# Pairing a minibinder with an SH3b domain

An exposed strand edge offers backbone hydrogen bonds, but a binder must strip water from it to make them, while also fitting the greasy and polar side chains nearby. That is the problem posed by this SH3b domain-containing protein from Desulfobacter hydrogenophilus. All structures here are computed, and each mutation's effect on binding is judged by a model's interface score rather than measured.

Target: MVVAPPTLIAAQQNNELRTVTCKGEVAVAADTLNVRSGPGMAFKVTNLAYKGENLKIYQESDGWIYVELPSGKLGWVDKKFTRNIDQSPVG

Starting binder, 74 residues: QSTIWALTISKKQKDKILKLMEDDSPNGFMARVKKIIKSINSLGFEELDAEKDEYILTMPPNDELLEFILKEIQ

Predicted starting complex, target first:
Amino acid sequence: MVVAPPTLIAAQQNNELRTVTCKGEVAVAADTLNVRSGPGMAFKVTNLAYKGENLKIYQESDGWIYVELPSGKLGWVDKKFTRNIDQSPVG
Amino acid sequence: QSTIWALTISKKQKDKILKLMEDDSPNGFMARVKKIIKSINSLGFEELDAEKDEYILTMPPNDELLEFILKEIQ
């Protein structure tokens, strides 16, 4: 019997697997912030995030960031409604 | 440093998993997921590019969970 590792099974099924490392954190600046299925206003709202919640950043696209909510749920938010947690090397 | 796994899936595969996640029974899909990772309450889904039939299923890094998911979406 040959048991293939899961990453090989994913490739054989045309299901690409990516490992994504957290690149930083932001806080929600708006009272509520729509969390969307993709990076843009055309994508459906899938969750809400609330003022003061810390979001882990995994990716950015065109002013949208892919984030993890404190609940562990993932989605895209408009970066302009977040505030940077102090990450500036100068200032 | 925190990491996640992001699995690219089709809409057909996404819809299949979403339907399976509706099953609240003790032997249902989510109950089996929780046997692998007890703290998990849901899987994450995102639309990457609907025109290319590209969606993302997110999960904690775990080989047993990945294997289970891949078998279910086959």

The binder's first strand pairs with the target backbone at E16, R18, V20 and C22. Mutations always refer to the binder, and each design is built on and compared with the running best.

## The paired strand

S2L scores about level with the starting design, which remains the running best. Leucine keeps the backbone bond to target C22 and replaces serine's hydrogen bond to target K56 with packing, apparently an even trade.

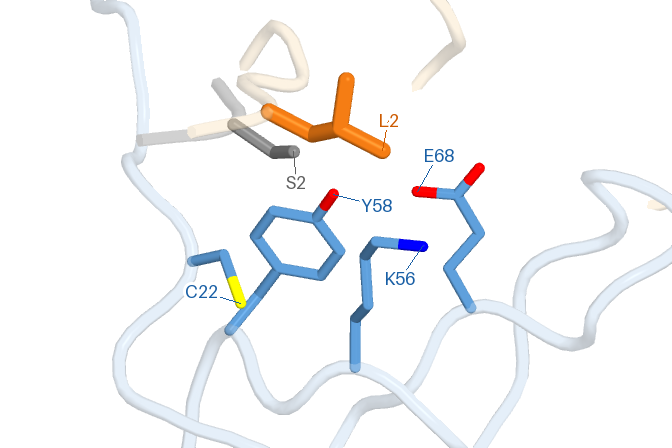
S2L near target C22, K56 and Y58, with the old side chain gray, the new one orange and target residues blue. Each close-up shows one of several predicted models, with close polar atoms joined by dashes; some don't hold up in repeat predictions, and the text doesn't count them.

T8I with L70M makes no real difference and is not kept. I8 retains the backbone bonds to target N15 and E16 and adds packing on E16 and R18. In the binder's third helix, M70 rests on target N15, giving up leucine's contacts with target P6, I9, A10 and Q13. Gains and losses may cancel.

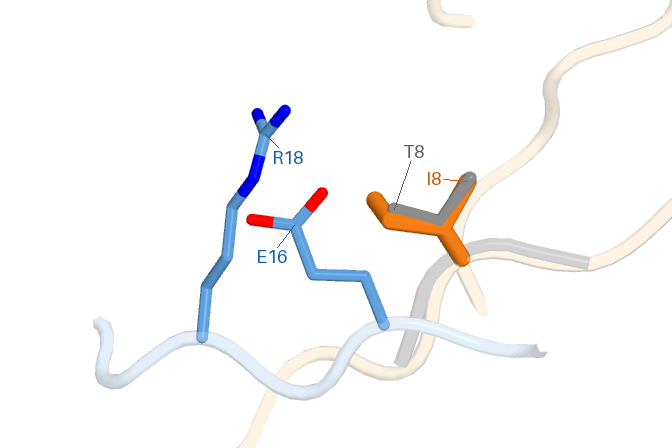
T8I beside target E16 and R18, with the old binder laid onto the new pose.

L7R is inferior by the score and is dropped. Leucine lies against target N15 and L17, while the arginine cannot be placed reliably. A charge probably suits this partly greasy spot poorly.

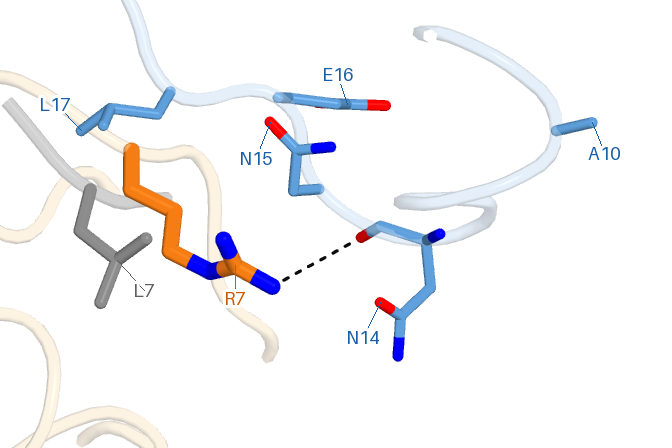
L7R near target N15, E16 and L17.

W5F leaves the score essentially unchanged, so tryptophan stays. Both rings pack on target L17 and T19, suggesting that the smaller one covers enough of this surface.

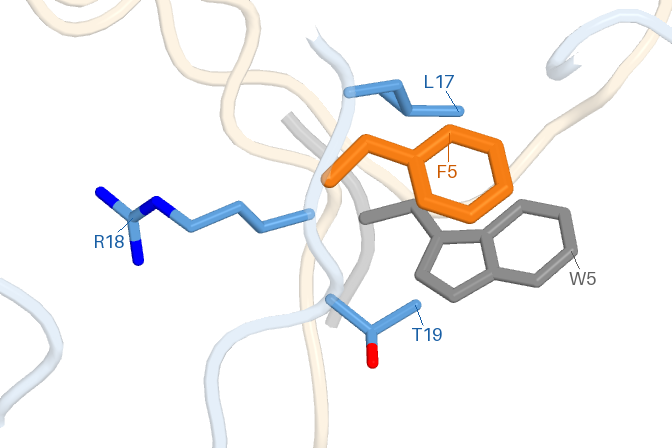
W5F beside target L17, R18 and T19.

## The aromatic face and its neighbors

T58W is far superior by the score and becomes the running best. Threonine, on the binder's third strand, touches target Y66 and L74. Tryptophan keeps Y66, leaves L74 and reaches target V20 and Q59, while binder E46 now packs on target W76. The broad indole likely covers nonpolar surface that threonine is too short to reach.

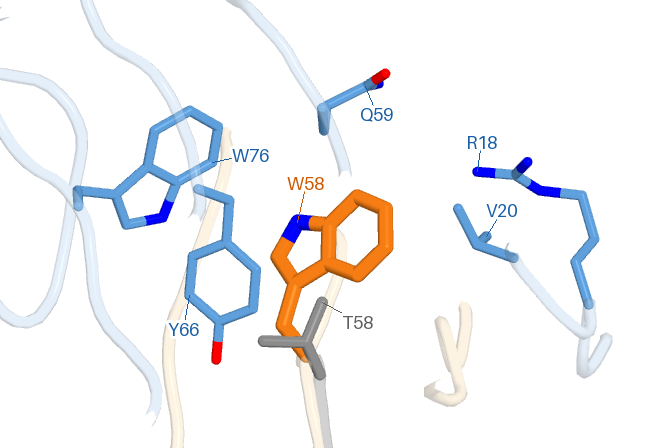
T58W among target V20, Q59, Y66 and W76, with the old binder laid onto the new pose.

S2P with S39N also proves far superior, and both are carried forward. Proline keeps the backbone bond to target C22 and packs on C22 and K56, though the hydrogen bond to K56 goes. Where serine had no stable contact, N39 bonds to the target S71 backbone and leans on K73.

Binder N41 and S42 also settle against target K73 and T46, respectively, and binder W5 gains a hydrogen bond to target T19. Some packing on target P6 and T21 is lost. A stiffer terminus and a better seated loop are both plausible causes, and neither mutation can be credited alone.

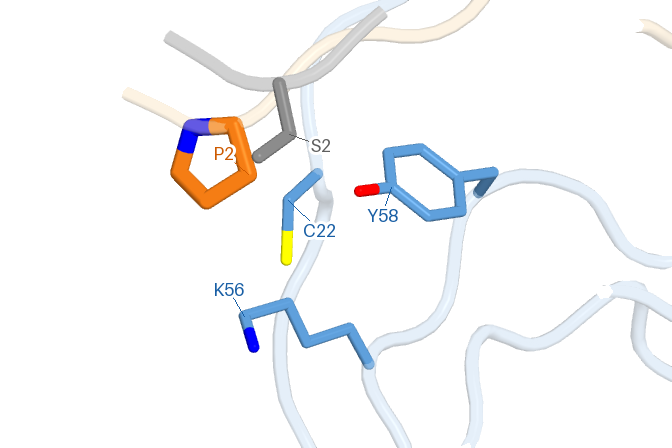
S2P beside target C22, K56 and Y58.

With E46F, the design is far inferior and is discarded. Glutamate, on the binder's second strand, hydrogen bonds to target Q59 and packs on W76. Phenylalanine keeps W76 and adds target S61, but cannot make that bond, and binder S42 leaves target T46. The ring may be too bulky or too nonpolar here.

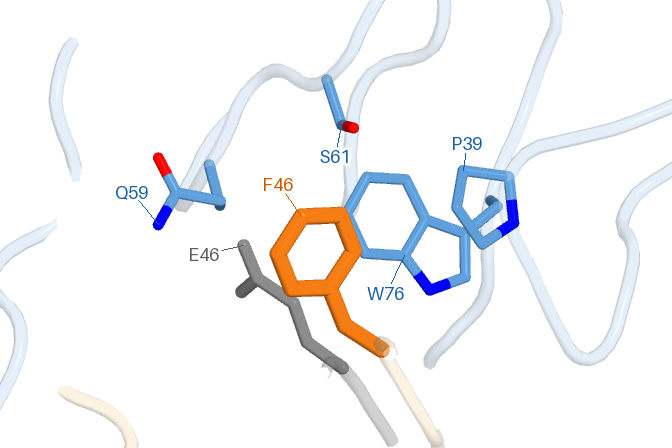
E46F near target Q59, S61 and W76.

I4M with N41K comes out far inferior too, and neither is kept. Methionine holds the backbone bond to target V20 and packing on Y58 and L74, but loses Y66. K41 gives up asparagine's hydrogen bond to the target T46 backbone and puts a positive charge beside target K73. Repulsion is a reasonable suspect, although the two mutations are not separated.

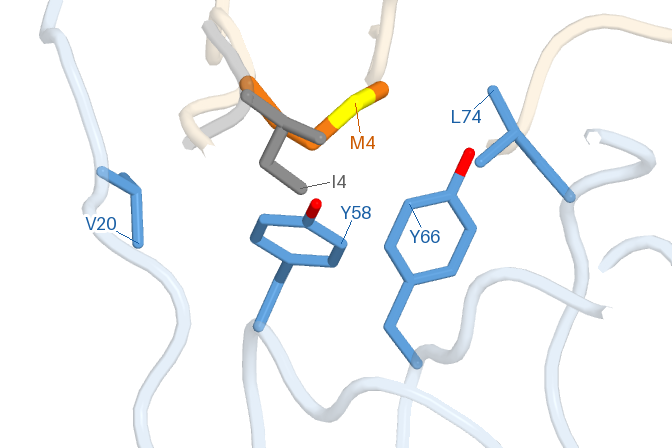
I4M among target V20, Y58, Y66 and L74.

N41V alone is far inferior by the score and is set aside. Valine makes no lasting contact, losing both target T46 and K73. Binder N39 and E46 also lose their hydrogen bonds to target S71 and Q59, while binder S42 shifts from target T46 to the L74 backbone. Asparagine thus seems to organize the surrounding loop.

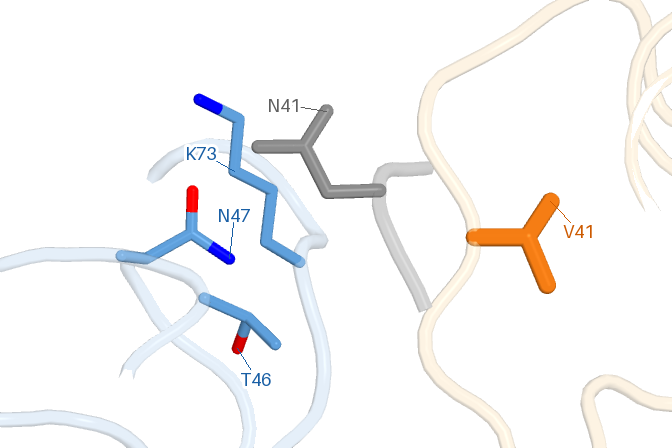
N41V near target T46, N47 and K73.

Combining P2S with S42V gives a far inferior design, so the running best stands. Serine regains its hydrogen bond to target K56 but no longer packs on C22. V42 lies against target L74 instead of T46, and binder W5 loses its bond to target T19. Either mutation could be responsible.

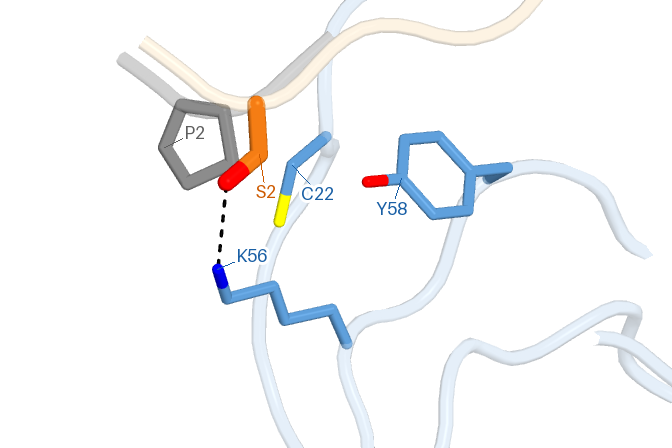
P2S beside target C22, K56 and Y58.

## Strand side chains and the rim

I4V is superior by the score and becomes the running best. Valine keeps the backbone bond to target V20 and packing on Y58 and L74, losing only Y66. M4 lost Y66 as well, so that change hardly explains the gain. A shorter, strand-favoring side chain may simply fit more comfortably.

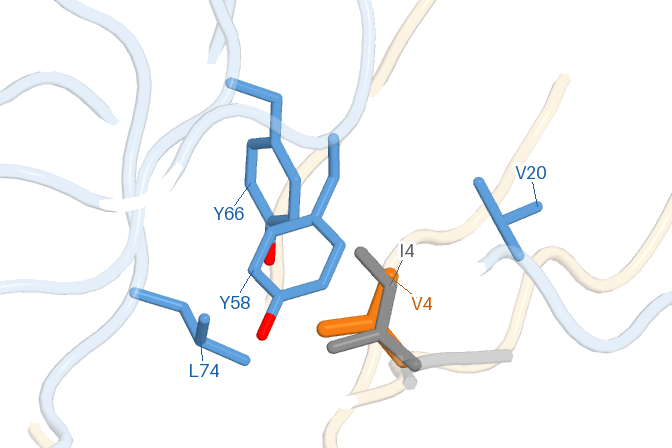
I4V among target V20, Y58, Y66 and L74.

E22W, in the binder's first helix, scores as inferior and is not adopted. Glutamate only grazes target K44, whereas tryptophan packs on it. The added contact may not repay the loss of a negative charge near lysine.

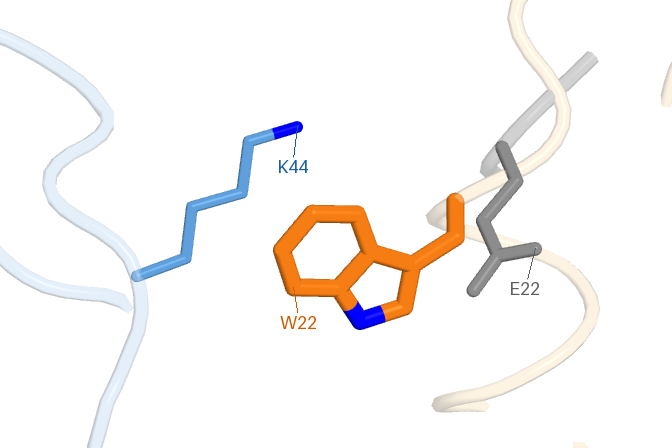
E22W beside target K44.

L7I ties with the running best, and leucine stays. Both isomers pack on target N15 and L17, consistent with nonpolar character mattering more than branching.

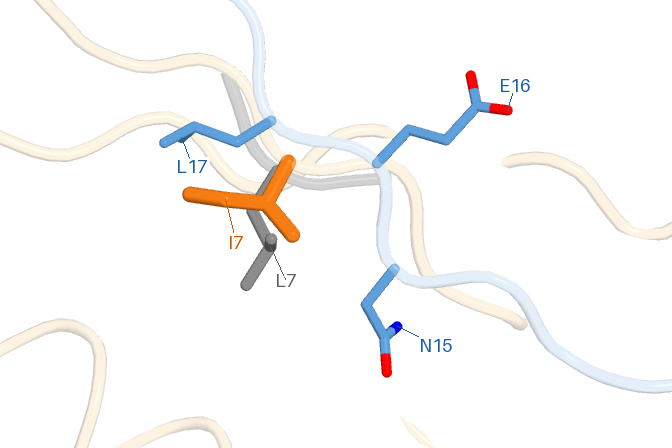
L7I near target N15, E16 and L17.

V4I together with W5Y is inferior, and both are dropped. Isoleucine regains target Y66. Tyrosine keeps target L17 but loses tryptophan's packing and hydrogen bond at T19. Since isoleucine already trails valine at position 4, tyrosine's share of the decline is unclear.

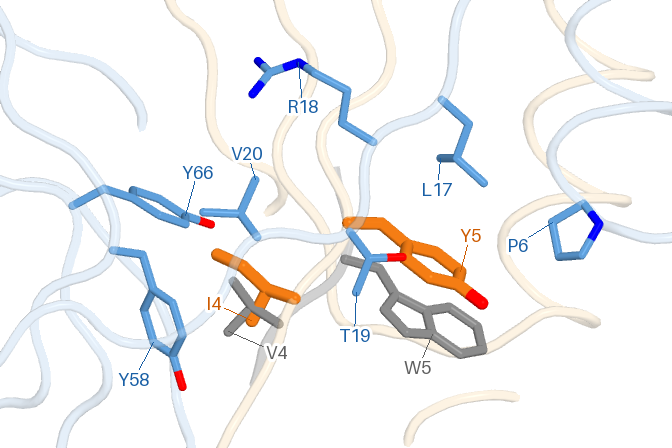
V4I and W5Y near target L17, T19, V20, Y58 and Y66.

K52H has no appreciable effect on the score and is not retained. Neither side chain in this binder loop stays in contact with the target.

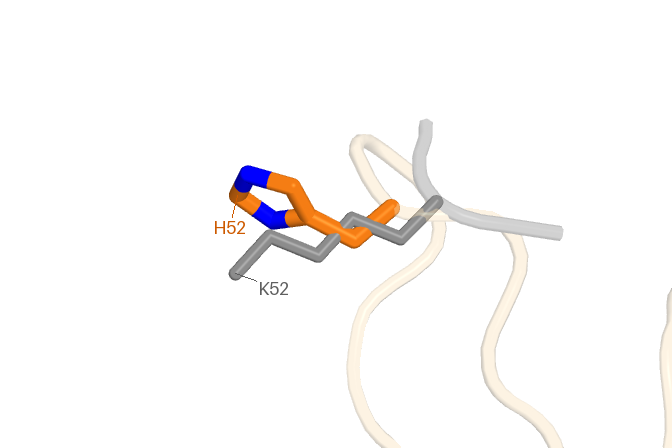
K52H, with no target residue close enough to draw.

The N41H design is inferior, so asparagine remains. Histidine packs on target N47 and K73 and hydrogen bonds to K73, but the bond to the target T46 backbone disappears, as does binder N39's packing on K73. Lysine, valine and histidine all lose that T46 bond, which suggests it matters more than general polarity.

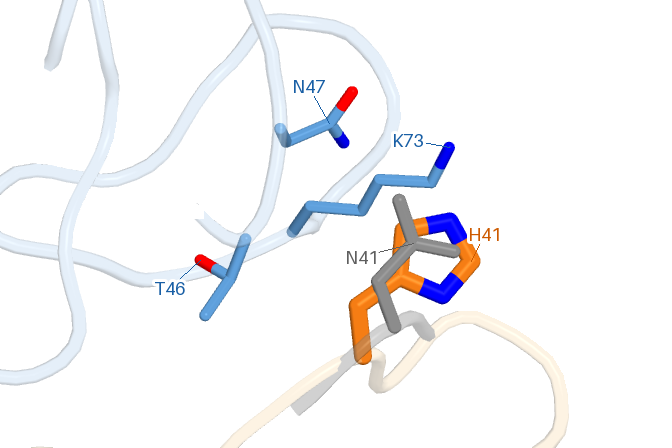
N41H near target T46, N47 and K73.

M59V turns out inferior by the score and is left behind. Methionine brushes target Y66 and L74, and valine only L74. Such faint contacts explain little, and packing within the binder may be involved.

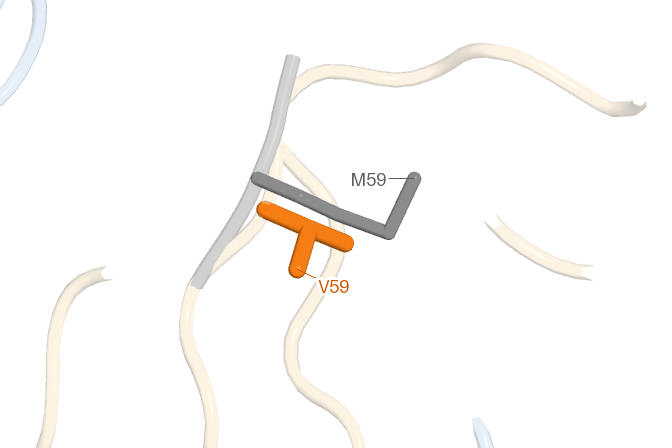
M59V, with no target residue close enough to draw.

W5V also yields an inferior design that is not kept. Valine still touches target L17 but neither packs on nor bonds to T19. Phenylalanine reached both and was tolerated in the starting design, so coverage of the two residues probably matters.

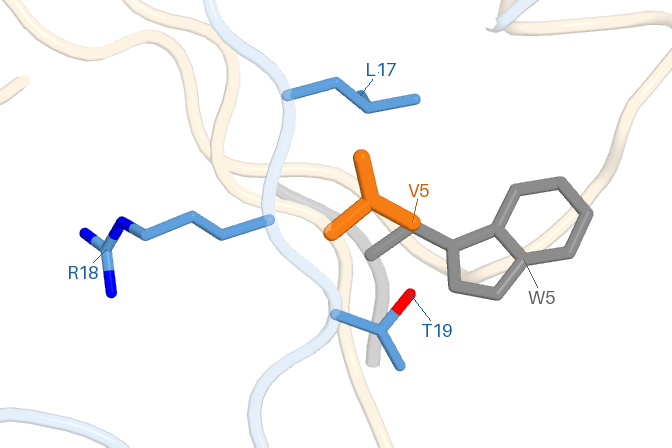
W5V beside target L17, R18 and T19.

I73P is inferior by the score, and isoleucine stays. It makes only a glancing contact with target N15, which proline lacks. Proline may also disturb the end of the binder's third helix, since it cannot donate a backbone hydrogen bond.

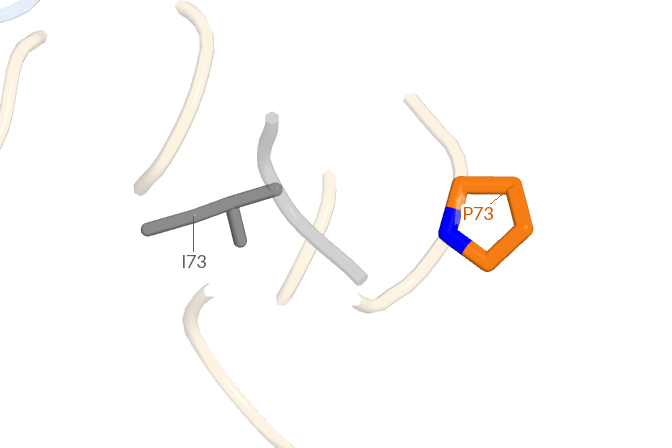
I73P, with the old binder laid onto the new pose and no target residue close enough to draw.

## What this target wants

The best design overall carries S2P, I4V, S39N and T58W. It is far superior to the start by the score, and its interface is predicted with confidence.

Final binder: QPTVWALTISKKQKDKILKLMEDDSPNGFMARVKKIIKNINSLGFEELDAEKDEYILWMPPNDELLEFILKEIQ

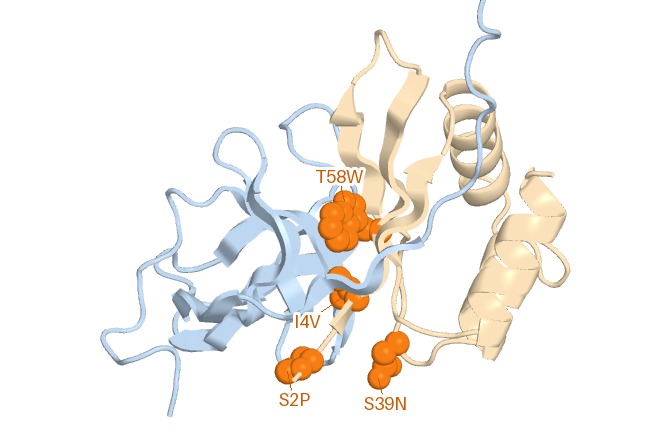
The final complex, with the target pale blue, the binder pale orange and side chains that differ from the start as orange spheres.

The predictions favor a binder strand paired with the target backbone from E16 to C22. Along it, they prefer compact valine at position 4 against target Y58 and L74, a large aromatic at 5 spanning target L17 and T19, and leucine or isoleucine at 7. Tryptophan at 58, covering target V20, Q59 and Y66, is the clearest single gain.

Beside this nonpolar core, the model favors specific polar residues: asparagine at binder position 41 for the target T46 backbone, and glutamate over phenylalanine at 46, next to target W76. Binder P2 and N39 are supported as a pair, and S42 is best left in place, though it was never changed alone.

The predictions argue against arginine at 7, a small side chain at 5, shortening binder M59 to valine and proline at 73, and they cast suspicion on positive charge beside target K73. Extra bulk at 22 or 46 also lowers predicted binding, even though it adds packing.